Substitutions in an Antibody Against an ATP-Cone Domain-Containing Protein

The target is an ATP-cone domain-containing protein from the Parcubacteria group: MLKKEKGLNKGYLHYYEIHFIMATDVVKRDGSKQPFDEGKIRRSIELACQDAGVGPEKTAEVVNQVLPQVLETAGSKEEIATSELAEAVLAGLDVADSAAAEAWRAHVQNKGA
The starting antibody, with residues numbered sequentially along each chain, heavy (HC) and light (LC): VH: QVQLVQSGAEVKKPGASVKVSCKASGYTSNYLFIHWVRQAPGQGLEWIGKINPKNGETHFNQKFEDRATLTVDRSTSTVYMELSSLRSEDTAVYYCAKSFFGGLRYWGQGTTVTVSS VL: DIQMTQSPSSLSASVGDRVTITCRTSGNVEDYVAWYQQKPGKAPKLLIYNADDLKDAVPSRFSGSGSGTDYTLTISSLQPEDFATYYCQHSKGFSATFGGGTKVEIK

Here is the predicted structure of the unmutated complex.
């Protein structure tokens, strides 16, 4: 469950200052767990873009399009498998940038070998 | 998996050029850069540049910009690195490598280039 | 251009020792850092990418850490097969630069 605080003008604008709190663990292929790390996912998306020759302006657009959906998916769970997380990212990349999606596919395929 | 097979050893005189090939086999994505890295005897790794096999886009270490040329032949899945105006300090093992998430995951076997008079 | 300063340039260690190698950058590379192992006569082998992601099949005694301009490769308990030369590399943007290397020798 994602918890959000938002801050806007007016008496209850402070509820919009929702800090994104992720209690989700990522379960790796070997069964080990680590806390979900938004920065690491964002950097992985950026690296996929960079590997595919996507420029910095487009990369920022891709991250902004993909990351929120991934965070919502991960935050709805207490635990998420790395394969499920990778699939969520790929689904977003397929819409946002096909070259970055191919780079991500190549990484997943080679990591599993 | 991905394999990178490079052309054989070269012996050149100062002032000549050398062209080293790197053929990719196995499943690979044309969107991922191929990098070139060299290593002189007893020395560290030195990045030369990279090429995107899909569109031919290149980036170079400034040191090599005026002498290095990277090209791709998509029909044979082969990338080429040409270095001109060779000097004795260009004697090195030249590697191609394929990038995944900023890391050079697959490397060719290396090509020894010797520049001597 | 971002420069990579790797230290020490060499070290001597015994099997079982904890080994720490550092890489300092002249500018923030935003964790776009990889680590490689190279044995004589062979191509480098990727160990760590994205600063702390261990490549599959790399033993868990290898770990990466750091952020910004300071990055570290640690070998928690050195094994006989770990005597090699280690390199860091940044890949921020469309350029790349290797550190000068660290030779790990048997004491």
């Amino acid at each position: 469950m994602l918890k959000k605080e938002k801050g806007l003008n007016k008496g209850y604008l402070h509820y919009y200052e929702i800090h994104f709190i992720m209690a989700t663990d990522v379960v790796k292929r070997d069964g080990s767990k680590q806390p979900f790390d938004e920065g690491k996912i964002r950097r992985s998306i950026e690296l996929a873009c960079q590997d595919a020759g996507v420029g910095p302006e487009k990369t920022a657009e891709v991250v902004n399009q993909v990351l929120p959906q991934v965070l919502e998916t991960a935050g709805s769970k207490e635990e998420i498998a790395t394969s499920e997380l990778a699939e969520a990212v790929l689904a977003g990349l397929d819409v946002a940038d096909s070259a970055a999606a191919e780079a991500w596919r190549a990484h997943v395929q080679n990591k599993g070998a | 998996q991905v394999q990178l097979v490079q052309s054989g050893a070269e012996v050149k005189k100062p002032g000549a050029s050398v062209k080293v090939s790197c053929k990719a086999s196995g499943y690979t994505s044309n969107y991922l850069f191929i990098h070139w890295v060299r290593q002189a005897p007893g020395q560290g790794l030195e990045w030369i540049g990279k090429i995107n096999p899909k569109n031919g886009e290149t980036h170079f270490n400034q040191k090599f910009e005026d002498r290095a040329t990277l090209t791709v032949d998509r029909s044979t899945s082969t990338v080429y690195m040409e270095l001109s105006s060779l000097r004795s300090e260009d004697t090195a093992v030249y590697y191609c490598a394929k990038s995944f998430f900023g890391g050079l995951r697959y490397w060719g076997q290396g090509t020894t280039v010797t520049v001597s008079s | 251009d971002i420069q990579m300063t790797q230290s020490p340039s060499s070290l001597s260690a015994s099997v079982g020792d904890r080994v720490t190698i550092t890489c300092r950058t002249s500018g923030n590379v935003e964790d776009y850092v990889a680590w490689y192992q190279q044995k004589p006569g062979k191509a480098p082998k990727l160990l760590i990418y994205n600063a702390d992601d261990l490549k599959d099949a790399v033993p868990s005694r290898f770990s990466g850490s750091g952020s910004g301009t300071d990055y570290t490769l640690t070998i928690s308990s050195l094994q006989p097969e770990d005597f090699a030369t280690y390199y860091c590399q940044h890949s921020k943007g469309f350029s790349a630069t290797f550190g000068g290397g660290t030779k790990v020798e048997i004491k």
Every structure and every effect described here was computed by a prediction model, not measured, and real binding may differ.

The first mutant carried the substitution Y106F in the third HC loop, CDR-H3. It ranked better than the starting design and became the best design so far. In the modelled complex, HC F106 rested against target N110. The change removed a single hydroxyl and kept the aromatic ring. The starting design gave no pose reliable enough to compare, so the contacts cannot say why the loss of that hydroxyl was favored.

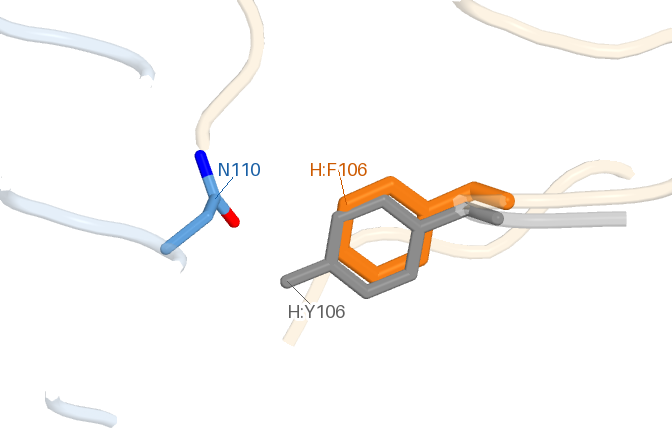
HC Y106F, with the old side chain in gray, the new one in orange and target residue N110 in blue. Each close-up shows one of several predicted models, with close polar atoms joined by dashes; the description keeps to bonds found in a majority of the models.

Next came HC G102R, also in CDR-H3. The predicted effect was strongly negative, and the best design so far kept its glycine. HC G102 has no side chain, and its backbone formed a hydrogen bond to target D51. With arginine there, the model no longer gave a trustworthy pose. Arginine's positive charge might seem to suit the acidic D51, but its bulk probably did not fit where glycine had been.

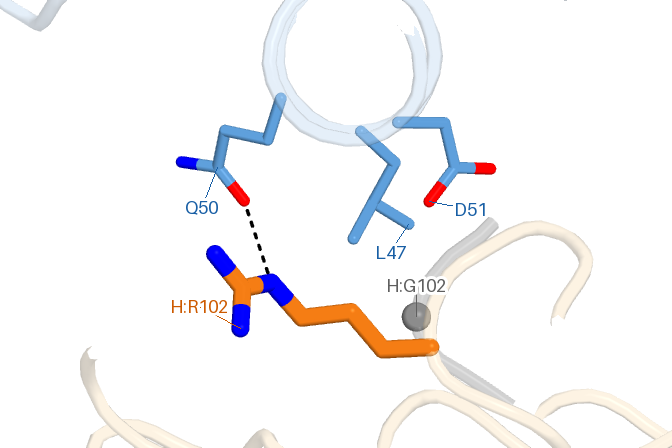
HC G102R, with target residues L47, Q50 and D51.

The third mutant tested HC E57R, in the second HC loop, CDR-H2. It ranked worse, so E57 stayed. The glutamate had only a marginal contact with target G53, and the arginine had no lasting contact with the target at all. Glycine has no side chain to pair with either charge. Such a small change in contacts does not really explain the drop.

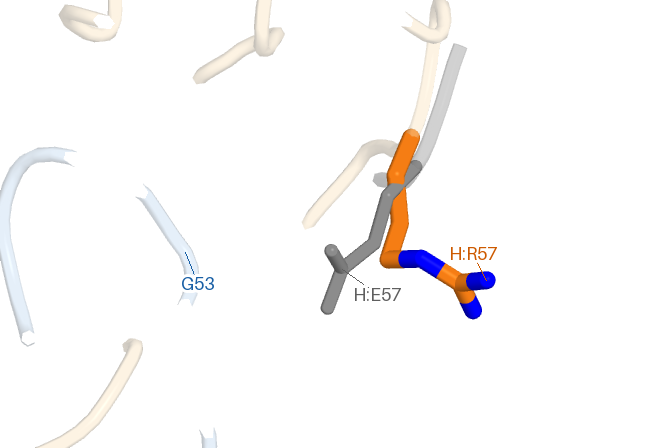
HC E57R, with target residue G53.

HC G102 was then changed to histidine, G102H. This mutant was far inferior by the score, and glycine was kept again. As with arginine, the reliable pose disappeared, and with it the modelled hydrogen bond from the backbone of residue 102 to target D51. Histidine is smaller than arginine and differs from it in charge and shape, yet the result was the same. What the two share is a sizeable side chain where there had been none, which is the likelier problem.

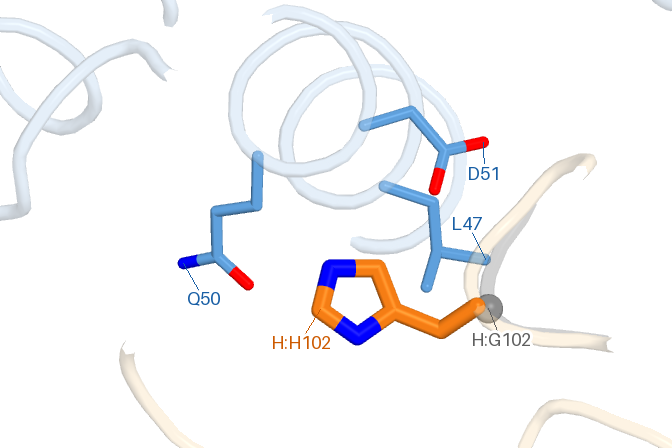
HC G102H, with target residues L47, Q50 and D51.

On the light chain, the substitution N50K was made in the second loop, CDR-L2. It was predicted to strengthen binding by a large margin, and K50 entered the best design so far. HC F106 was still in place. LC N50 had hydrogen bonded to target R43 and lain against R43 and L47. LC K50 instead hydrogen bonded to target S44 and touched S44 and L47. Away from the substitution, HC L32 gained a contact with target H107, and HC F100 moved from A106 to K111. HC S99 lost a hydrogen bond to D51 but still touched it. Lysine is not an obvious choice near the basic R43, and these mixed changes do not account for so large a gain.

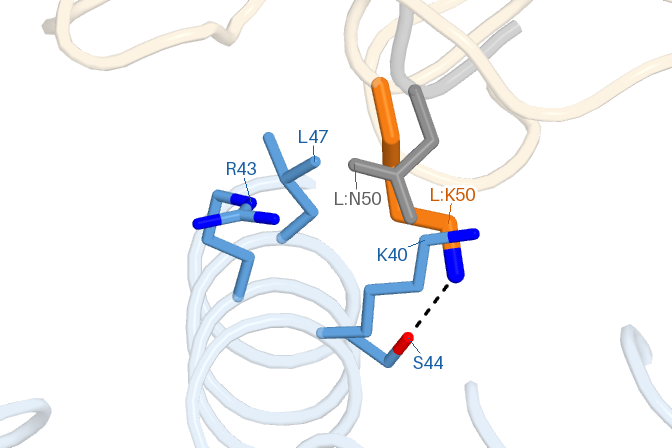
LC N50K, with target residues K40, R43, S44 and L47.

The next mutant had LC Y32F, in the first LC loop, CDR-L1. It ranked about level with the best design so far, which therefore kept its tyrosine. LC Y32 lay against target R43 and L47 and hydrogen bonded to E46. Phenylalanine lost that hydrogen bond but kept the ring against R43 and L47, and touched E46 as well. The retained ring contacts may have made up for the missing hydroxyl.

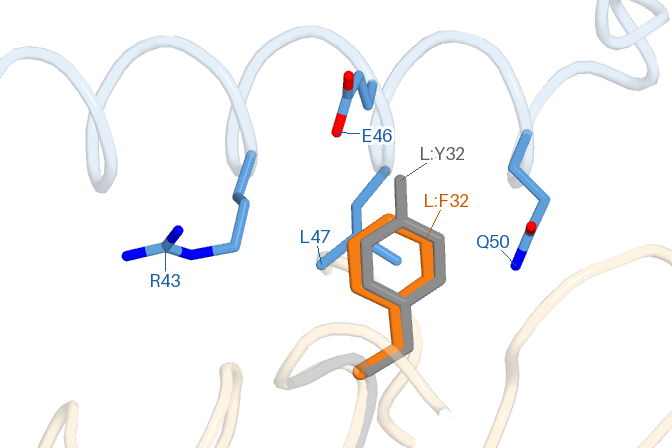
LC Y32F, with target residues R43, E46, L47 and Q50.

Two substitutions were then made together: HC S29Y in CDR-H1 and HC F101M in CDR-H3. The pair ranked far worse, and neither was kept. HC S29 had made only slight contact with target E102 and A106, whereas Y29 reached R105 and A106 and hydrogen bonded to Q109. HC M101 kept its contacts with target S44, W104 and H107 and gained A48, but it lost L47 and a backbone hydrogen bond to H107. Elsewhere, HC L32 lost H107, and HC N52 lost a hydrogen bond to the backbone of A52. The new contacts at residue 29 did not rescue the design, but this mutant alone cannot show which substitution did the harm.

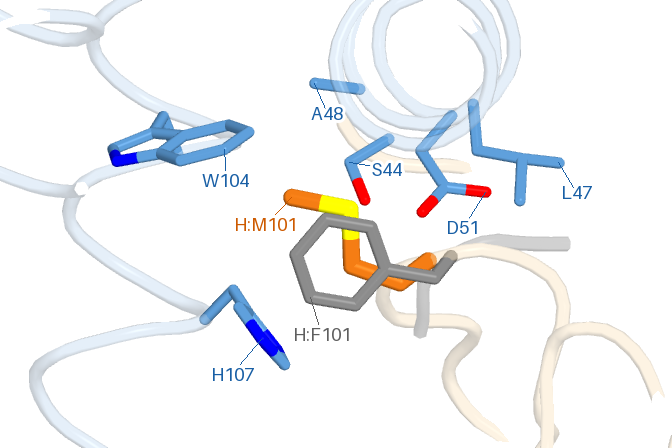
HC F101M, from the mutant that also carried HC S29Y, with target residues S44, L47, A48, D51, W104 and H107.

HC Y31E followed, in CDR-H1. Its predicted effect was strongly negative, so Y31 remained. Both the tyrosine and the glutamate lay against target A99 and E102, so a list of touching residues hides the difference. The likely trouble is charge: glutamate brings a second negative group close to E102. HC L32 also lost its contact with target H107, and HC N52 its hydrogen bond to the backbone of A52.

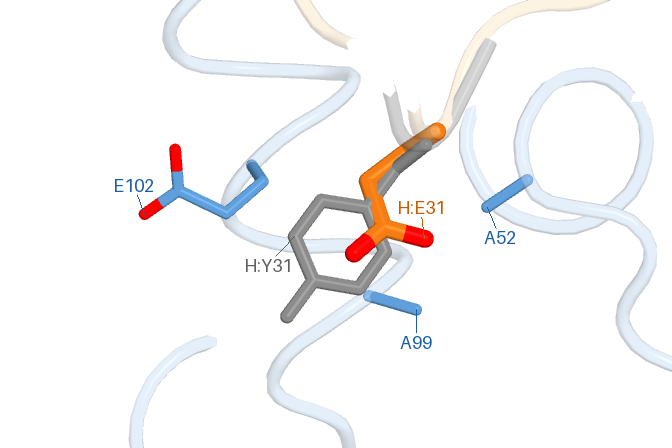
HC Y31E, with target residues A52, A99 and E102.

The next mutant combined HC S99T, in CDR-H3, with LC K50N, which restored the starting residue in CDR-L2. Together they ranked better, and both entered the best design so far alongside HC F106. HC S99 had only touched target D51, while T99 touched it and hydrogen bonded to it. LC N50 hydrogen bonded to R43, to S44 and to the backbone of K40, with a further hydrogen bond from its own backbone to R43, and it lay against R43 and L47. Asparagine is polar but uncharged, which may suit a spot near two basic residues. Because the substitutions came together, the gain cannot be assigned to either one.

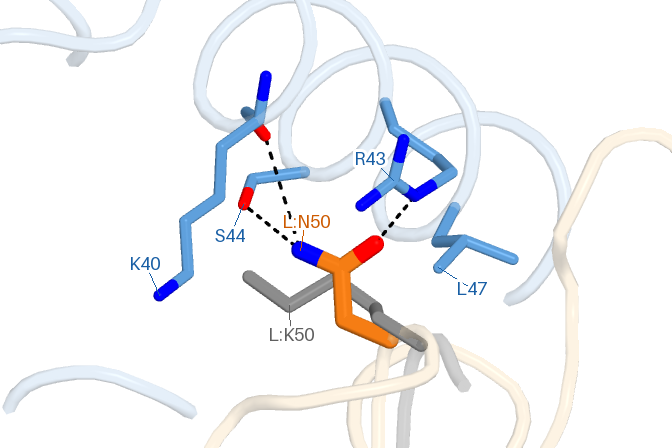
LC K50N, from the mutant that also carried HC S99T, with target residues K40, R43, S44 and L47.

HC F101M was now tried alone, on this new best design so far. It was predicted to weaken binding greatly, and the phenylalanine stayed. HC F101 had lain against target S44, L47, W104, H107 and K111. Methionine kept only S44 and H107, although the backbone hydrogen bonds to D51 and H107 survived. Methionine is hydrophobic but has no aromatic ring, and it probably could not cover the same surface.

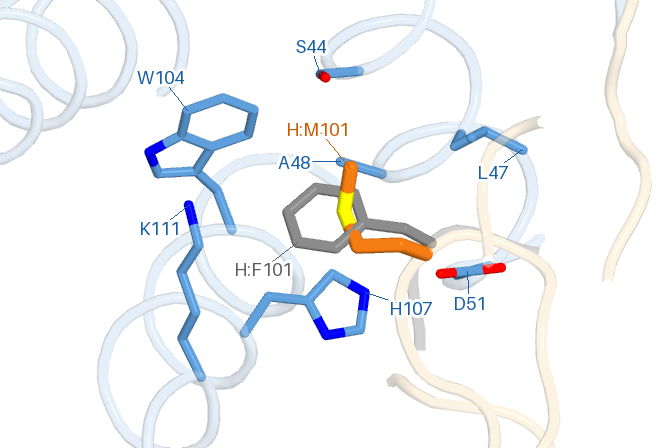
HC F101M, with target residues S44, L47, A48, D51, W104, H107 and K111.

HC E57H returned to CDR-H2. This mutant ranked about the same, so the glutamate was kept. The slight contact between HC E57 and target G53 was lost and nothing steady replaced it. That fits a position with little direct part in the interface, although arginine had ranked worse there in an earlier design.

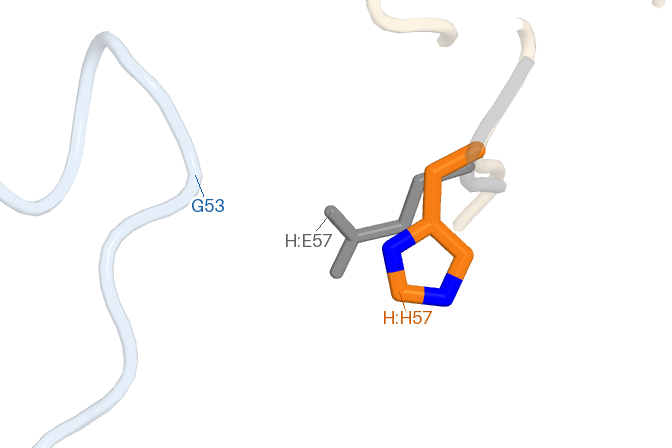
HC E57H, with target residue G53.

The CDR-H1 substitution HC S29R was next. It ranked worse, and the serine stayed. Serine's faint contacts with target E102 and A106 disappeared, and the arginine found no stable partner despite the acidic E102 nearby. HC Y31 also lost its contact with A99, and HC N52 its hydrogen bond to the backbone of A52. The long side chain may have disturbed its neighbors without making a contact of its own.

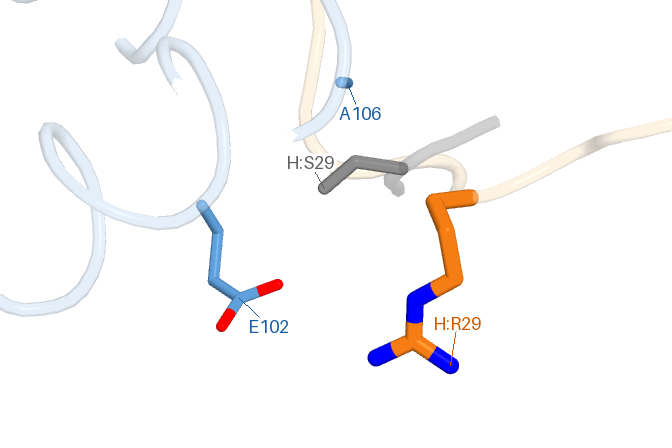
HC S29R, with target residues E102 and A106.

Two more CDR-H1 substitutions were made together, HC Y27F and HC Y31D. The pair was far inferior by the score, and both tyrosines were retained. HC Y27 had rested against target Q109, and F27 did not. HC D31 lost the tyrosine's contacts with A99 and E102 and placed a negative charge near the negative E102. The same clash of charge was suspected with Y31E, which ranked far worse alone. Aspartate is therefore a plausible cause here, but the share due to Y27F is unknown.

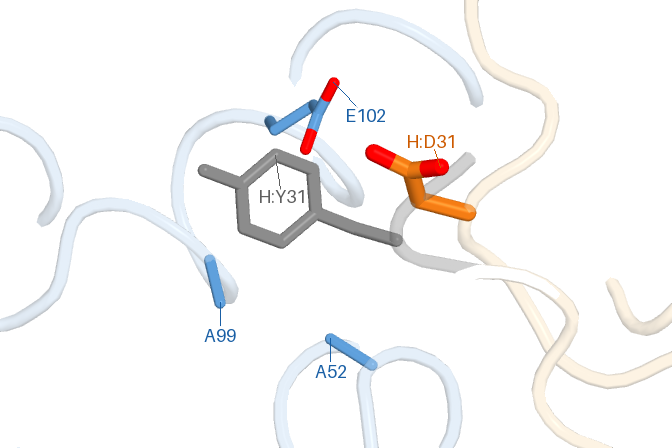
HC Y31D, from the mutant that also carried HC Y27F, with target residues A52, A99 and E102.

HC F101H put a different ring at the center of CDR-H3. It ranked far worse, and F101 stayed. Histidine still touched target S44, W104 and H107 and kept the backbone hydrogen bond to D51. It lost L47, K111 and the backbone hydrogen bond to H107. Methionine had also lost L47 and K111. Histidine is aromatic but smaller and more polar than phenylalanine, so a ring alone was probably not enough.

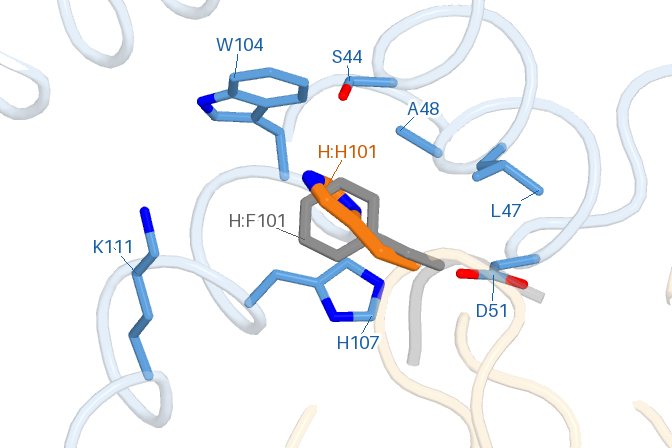
HC F101H, with target residues S44, L47, A48, D51, W104, H107 and K111.

HC L32S, in CDR-H1, was tested next. The predicted effect was strongly negative, and the leucine was kept. HC L32 had touched target D51, A103 and H107. Serine kept D51, with a new hydrogen bond between the two backbones, but lost A103 and H107. The whole pose moved, and HC Y27, Y31 and F33 each lost a contact. Serine is smaller and more polar than leucine, so it probably filled this spot poorly.

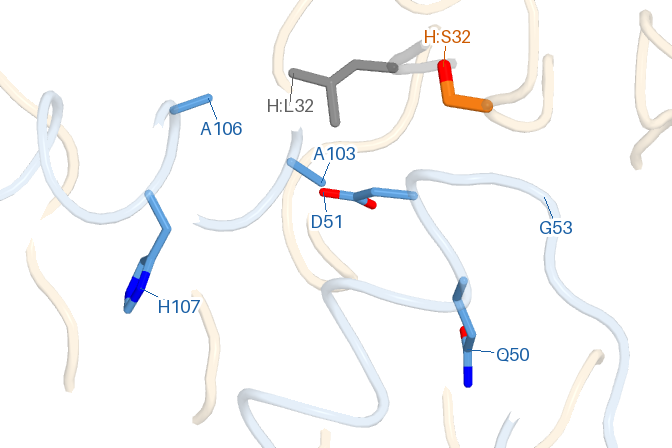
HC L32S, with target residues Q50, D51, G53, A103, A106 and H107.

Another mutant paired HC F101M with LC Y32F. It ranked far worse than the best design so far, which kept both original residues. HC M101 lost target L47, W104 and K111 and the backbone hydrogen bond to H107. LC F32 kept its contacts with R43, E46 and L47 but lost the hydrogen bond to E46. F101M alone had ranked far worse on this same design, while Y32F alone had made little difference in an earlier one. The methionine is thus the likelier cause.

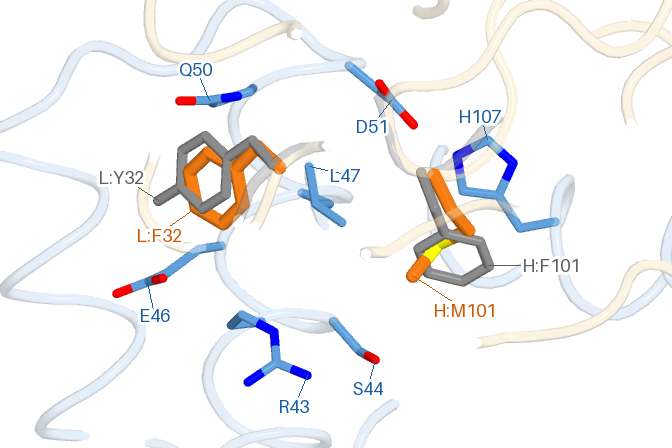
HC F101M and LC Y32F, with target residues R43, S44, E46, L47, Q50, D51 and H107.

The best design overall was the mutant that joined HC S99T with LC K50N. It differs from the starting antibody by HC S99T and HC Y106F, since LC residue 50 is asparagine again, and it ranked far better than the start: VH: QVQLVQSGAEVKKPGASVKVSCKASGYTSNYLFIHWVRQAPGQGLEWIGKINPKNGETHFNQKFEDRATLTVDRSTSTVYMELSSLRSEDTAVYYCAKTFFGGLRFWGQGTTVTVSS VL: DIQMTQSPSSLSASVGDRVTITCRTSGNVEDYVAWYQQKPGKAPKLLIYNADDLKDAVPSRFSGSGSGTDYTLTISSLQPEDFATYYCQHSKGFSATFGGGTKVEIK

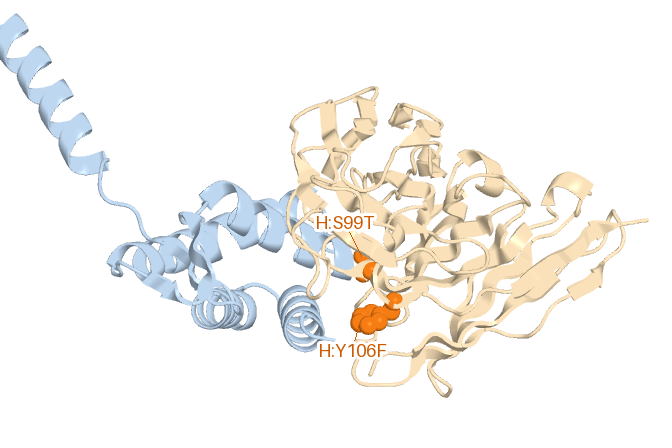
The whole final complex, with the target in pale blue, the antibody in pale orange and the side chains that differ from the start as orange spheres.

Taken together, the predictions favor a binder that centers on HC F101, a large hydrophobic aromatic residue set against target S44, L47, W104, H107 and K111. Neither methionine nor histidine replaced it. Next to it, HC G102 should stay glycine, because both larger side chains tried there ranked far worse. HC L32 should stay hydrophobic, as serine ranked far worse. HC Y31 should not become acidic beside target E102: glutamate failed alone, and aspartate failed alongside Y27F.

Other lessons are less certain. HC T99 hydrogen bonds to target D51, but its benefit was never separated from that of LC N50. At LC 50, lysine and asparagine each ranked better in a different setting, so the predictions do not settle the choice. The hydroxyl of LC Y32 seems dispensable, at least in the design where it was tested. HC E57 tolerated histidine but not arginine, and arginine at HC 29 brought no useful contact. Around the basic target residues K40 and R43, the final model shows salt bridges from LC D31, D52 and D53. None of these was varied, but acidic side chains make chemical sense there, and keeping them is the cautious choice.